# A two-helix minibinder against a Nocardia cupin

The starting design was a 70-residue minibinder that laid two helices across the proline-rich loops of its target, a cupin from Nocardia. Structures and changes in binding were all predicted by computation, and none was measured.

Target sequence: MTTNDDGGIEHALASALTKMAMPVVDARRLLGACSPFRDVEGRSPGSGTTVVGLPDDTAWEAPPGHPPGTFETVPILGSFLKPGFYVCYARWFPGWMSTPHSYLTDRQAIVVSGTWSVGAGTRIDLASTLPMTQGQYVIRKAGTPHYDGSLPDATEPAVFILFGYGPAIPILVDPTRPPYVQL

Starting design: SESEEKLKRLKEEALKRQKELLEAFDNFEKAKDNDSPKVKELYKKFLEAADAYSEVRKELTKALQEKAKQ

Both helices leaned on the target's stretch from Pro167 to Tyr180, where the binder's Gln18 and Arg57 hydrogen-bonded to the backbone. Other contacts reached the target's Gly65, Pro83 and Leu104. Each new design mutated the best so far, the incumbent. Throughout, mutated residues belong to the binder and their partners to the target.

## Along the Ile169–Tyr180 stretch

The first design combined K11Y, Q18I, Y53L and L64T. Lys11 had touched Thr176, Tyr53 Ile169, and Leu64 Arg177 and Pro178; Gln18 had bonded to Leu172 while resting on Ile171 and Pro175. With these mutations, the binder was predicted to hold the target far less firmly. No reliable pose emerged. Isoleucine's side chain cannot hydrogen-bond, which may have contributed.

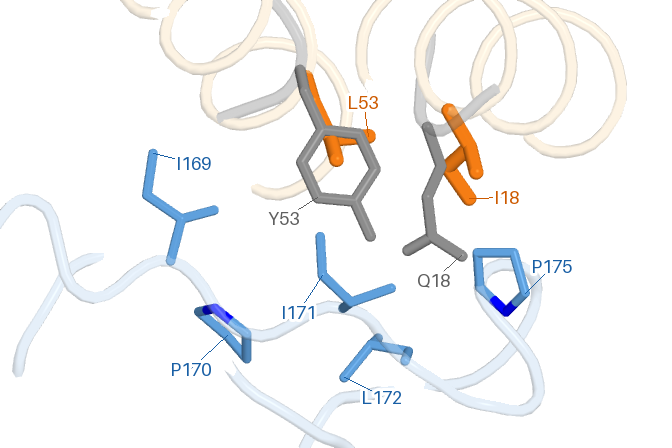
Q18I and Y53L on the incumbent's pose near Ile169 and Leu172, with old side chains gray, new ones orange and target residues blue. Dashes in these pictures mark polar contacts in a single prediction; the description keeps to bonds found in a majority of the models.

Next came L15Q, L21M, E29P and K32R. Leu15 had rested on Pro175 and Thr176, Leu21 had grazed Ile169 and Ile171, and the others had no steady partner. In their presence, predicted binding appeared greatly diminished. The pose was uncertain, and proline may have disrupted the first helix.

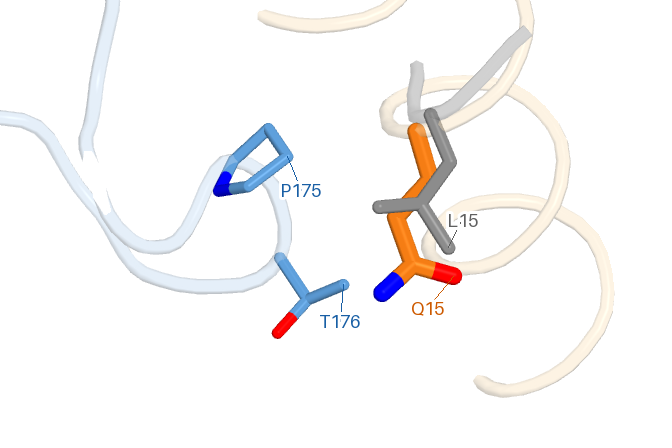
L15Q beside Pro175 and Thr176.

K32R then joined R57H, T61V and L64V. Arg57 had bonded to the Pro175 and Arg177 backbone, Thr61 had touched Gly65 and Tyr180, and Leu64 had met Arg177 and Pro178. Predicted engagement was comparable to the incumbent's, and the starting design stayed. His57 kept both bonds and packed against nearby prolines, perhaps offsetting the valines' lost contacts with Tyr180 and Arg177.

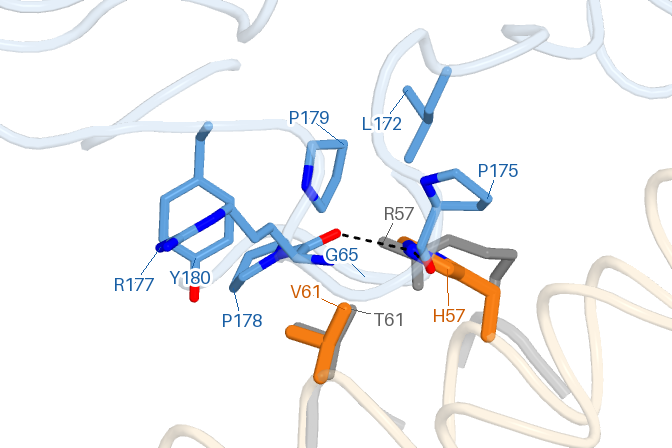
R57H and T61V near Gly65, Pro175 and Arg177.

L15W and Q18I, with E29Y and K32G outside the interface, replaced the side chains flanking Pro175. Afterwards, the binder was expected to bind much more loosely. It had no trustworthy pose; tryptophan's bulk and the missing glutamine bond were both suspects.

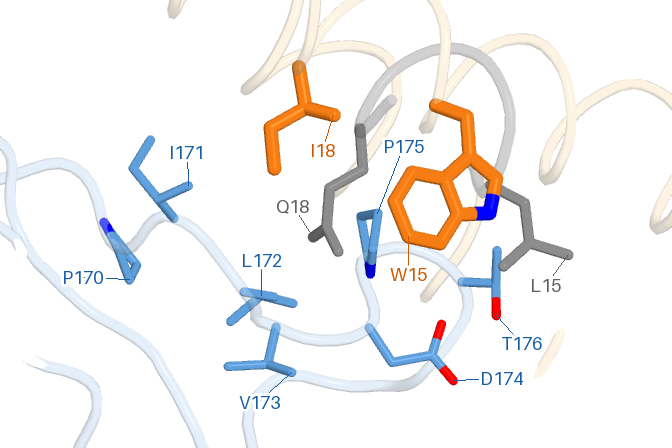
L15W and Q18I near Leu172, Pro175 and Thr176.

Q18K, L21F, Y43M and T61V changed the Leu172 bonding partner, light contacts with Ile171 and Pro83, and the Gly65 contact, respectively. This sequence was modelled to bind far more loosely, with no settled pose. T61V had been tolerated earlier, so suspicion fell on its companions.

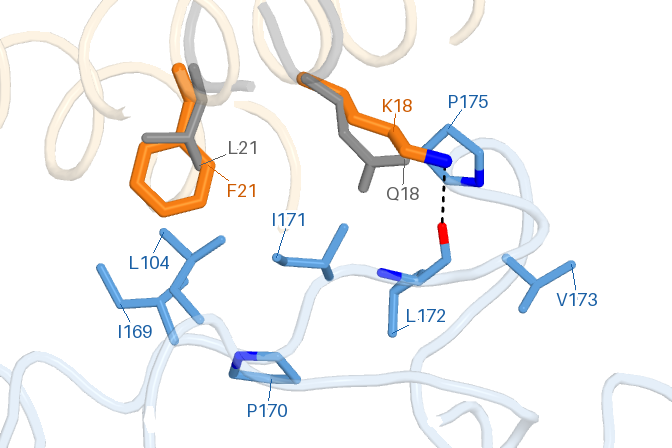
Q18K and L21F near Leu104, Ile171 and Leu172.

L7I, L15V, L47V and V56A followed. Leu15 had touched Pro175 and Thr176, and Leu47 Pro83 and Pro167; the others lacked steady contacts. The model suggested that this design plausibly bound better, and it became the incumbent. Val15 kept both partners, while Val47 kept only Pro83. The binder's Ala50 shifted from Ile169 to Pro167, Lys58 reached Pro64, and Thr61 bonded to Gly65's backbone, although Lys11 and Leu60 left Thr176. Smaller side chains may have let the helices reseat.

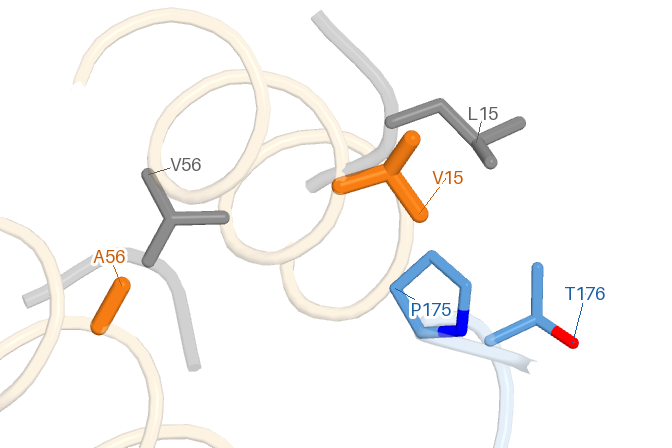
L15V and V56A with Pro175 and Thr176.

## The Gly65 loop and its surroundings

The following design carried Q18M, R57K, T61M and L64M. Gln18, Arg57 and Thr61 had each bonded to target backbone, while Leu64 now only brushed Pro178 and Tyr180. With these changes, the predicted hold was far less firm. No pose was dependable, possibly because the backbone bonds were disturbed together.

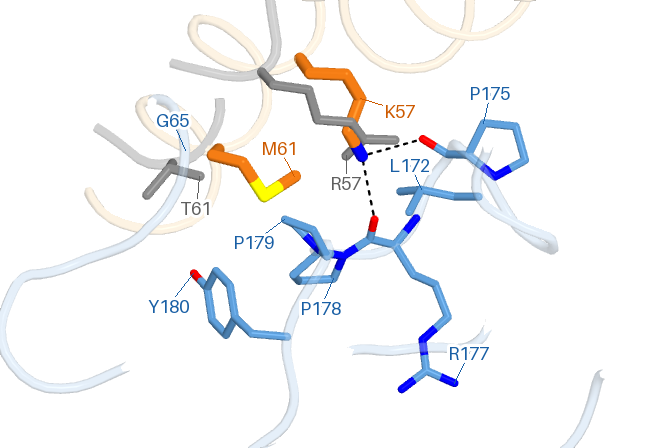
T61M and R57K near Gly65, Pro175 and Arg177.

Q18E, F25I, A50F and Q65E altered contacts with Leu172, Leu104, Pro167 and Pro67, respectively. In their presence, computed binding appeared sharply diminished. The model could not place the binder confidently. Glutamate lacks glutamine's hydrogen-bond donor, and phenylalanine may have crowded alanine's space.

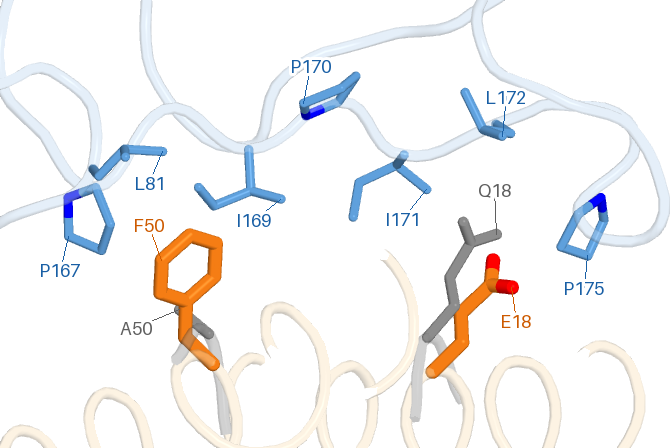
A50F and Q18E on the incumbent's pose near Pro167 and Leu172.

Then came F46Y, K58V, T61N and Q65L. Phe46 had touched Leu104 and Pro167, Lys58 Pro64, Thr61 the Gly65–Pro67 segment, and Gln65 Pro67. Predicted engagement improved, making this the incumbent. Val58 retained Pro64, Leu65 covered Gly65 and Pro67, and Asn61 packed on Gly65 and Pro179 without threonine's bond. Tyr46 kept only Pro167, but the binder's Leu21 picked up Leu104 and Lys11 regained Thr176. Nonpolar side chains probably suited the loop's proline rings, though no mutation was tested alone.

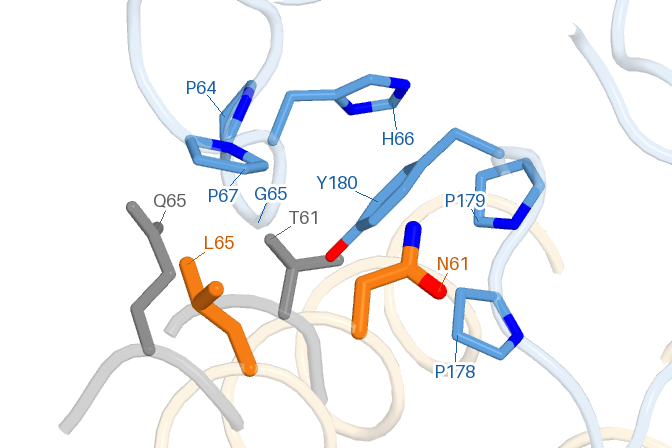
T61N and Q65L near Gly65, Pro67 and Pro179.

L22V, F25I, S54V and N61H came next. Leu22 had packed on Ile171, Phe25 on Leu104, and Asn61 on Gly65 and Pro179; Ser54 had skimmed Leu81 and Ile169. After these mutations, the binder was expected to bind far more loosely. Its placement was unresolved. Valine and isoleucine favor helices less than leucine does and may have packed poorly.

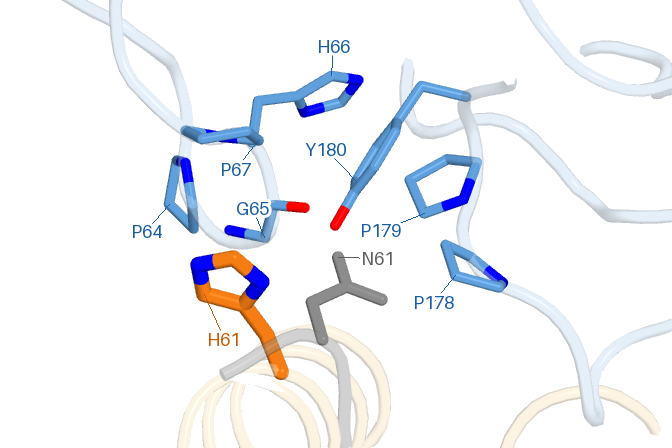
N61H near Gly65 and Pro179.

## Around Leu104, Ile169 and Leu172

Q18R, F25E, S54N and K62L changed the Leu172 and Leu104 partners, plus glancing contacts with Leu81 and Pro64. The resulting sequence was predicted to bind much more loosely, without a credible pose. A charged glutamate against nonpolar Leu104 was one possible cause.

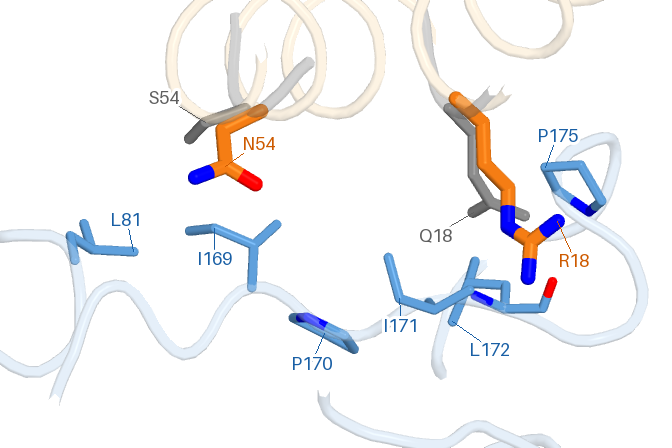
Q18R and S54N on the incumbent's pose near Leu81 and Leu172.

Q18F, F25Y, Y53V and R57Q replaced both backbone-bonding residues and the side chains on Leu104 and Ile169. With these in place, modelled binding was plausibly far worse. No convincing pose formed. Phenylalanine could not supply glutamine's bond, and valine may have fallen short of Ile169.

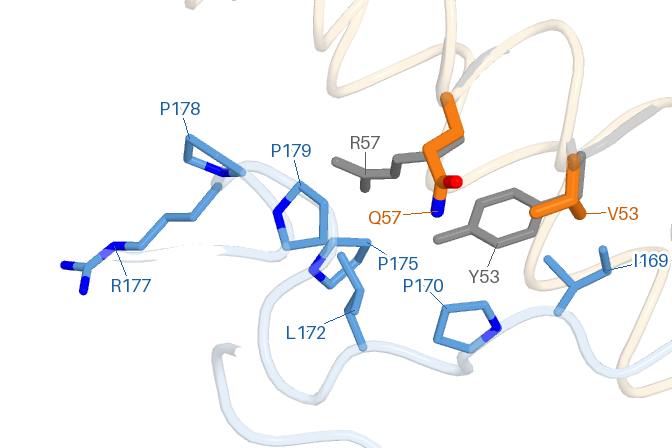
R57Q and Y53V on the incumbent's pose near Ile169, Pro175 and Arg177.

Q18R returned with F25H, Y43T and N61E, at positions facing Leu172, Leu104, Pro83 (lightly) and Gly65. This binder was predicted to hold the target less firmly. Arg18 preserved the backbone bond and His25 still met Leu104, but Thr43 had no steady partner and Glu61 lost Gly65. The binder's Leu22 and Val58 also left Ile171 and Pro64. Those losses may have outweighed new packing by Tyr53 and Ser54.

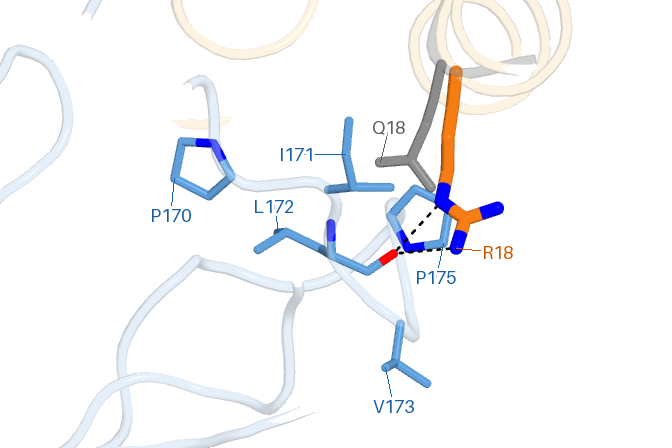
Q18R near Ile171, Leu172 and Pro175.

F25M, Y43F, Y53E and L64K altered contacts with Leu104, Pro83, Ile169 and Pro178, respectively. In their presence, predicted binding appeared greatly diminished. The pose was again doubtful; charges facing Ile169 and Pro178 may have been costly.

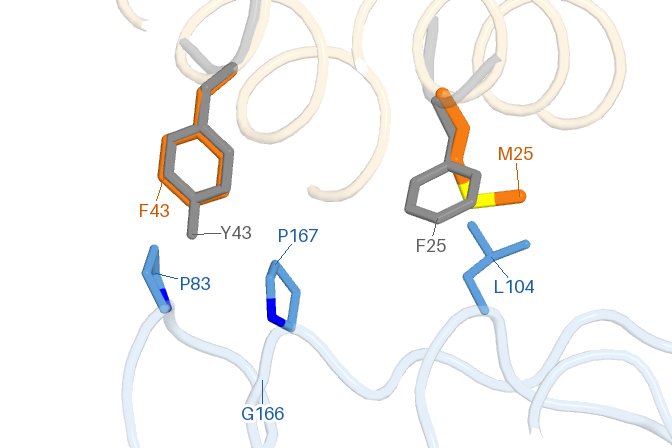
Y43F and F25M on the incumbent's pose near Pro83 and Leu104.

## The outer contacts

F25S, D51A, S54T and L65N followed. Phe25 had met Leu104, Leu65 had covered Gly65 and Pro67, and Asp51 and Ser54 had grazed Leu81. Predicted engagement was greatly reduced. Ser25 still touched Leu104, while Asn65 traded its packing for a hydrogen bond to Tyr180. The binder's Asn61 and Leu64 lost Pro179 and Arg177. The new bond apparently could not replace the nonpolar surface removed.

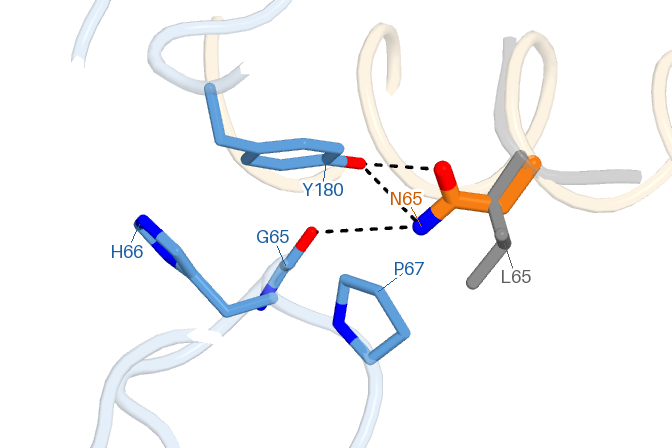
L65N near Gly65, Pro67 and Tyr180.

Another design combined S36D, V47L, S54G and V58H. Val47 had touched Pro83, Val58 Pro64, and Ser54, faintly, Leu81 and Ile169; Ser36 had no steady partner. Afterwards, the binder was expected to bind more loosely. Leu47 regained Pro167 as Ala50 lost it, His58 kept Pro64, and Gly54 made no steady contact. These contacts explained little, though glycine may have weakened the helix.

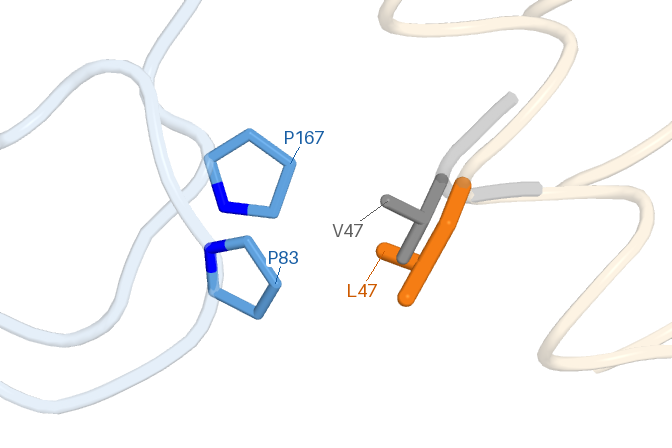
V47L beside Pro83 and Pro167.

A14N, Q18E, F25I and V47I changed a faint Pro175 contact and the partners of Leu172, Leu104 and Pro83. This sequence was computed to bind far more loosely, with no reliable pose. Losing glutamine's donor group may again have contributed.

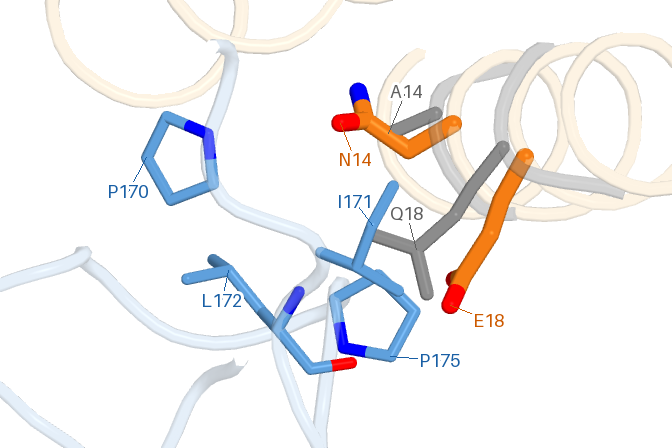
Q18E and A14N on the incumbent's pose near Leu172 and Pro175.

## What the target wanted

The best design carried L7I, L15V, L47V and V56A together with F46Y, K58V, T61N and Q65L. It was predicted to bind far better than the start, with a confidently modelled interface.

Final design: SESEEKIKRLKEEAVKRQKELLEAFDNFEKAKDNDSPKVKELYKKYVEAADAYSEARVELNKALLEKAKQ

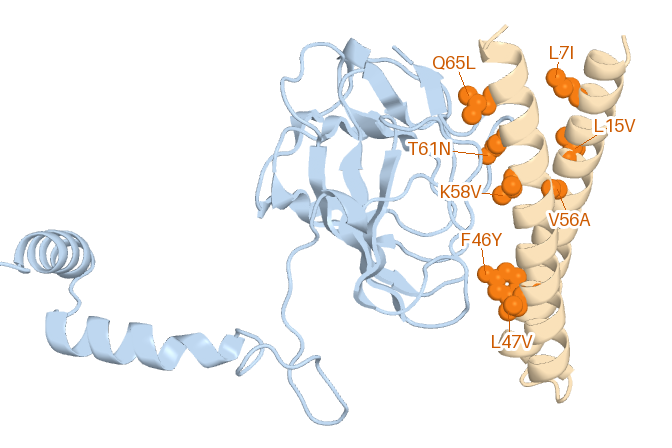
The final complex, with the target pale blue, the binder pale orange and side chains that differ from the start as orange spheres.

Because mutations came in groups, the lessons for single positions remained inferences. The predictions favored hydrogen-bond donors reaching the target's backbone: binder Gln18 for Leu172, and Arg57, or possibly histidine, for Pro175 and Arg177. They also favored keeping the binder's Phe25 on Leu104, Tyr53 on Ile169 and Leu22 on Ile171. Every design that changed position 18, 25 or 53 lost ground.

Against the target's prolines, the predictions favored mostly compact, nonpolar binder side chains: Val15 on Pro175, Val47 on Pro83, Ala50 on Pro167, Val58 on Pro64, Leu64 on Pro178 and Leu65 on Pro67. Tyr46 beside Pro167 and neutral Asn61 beside Gly65 completed the fit. They disfavored charges against nonpolar patches, large rings at binder positions 15 and 50, and proline or glycine introduced into the helices.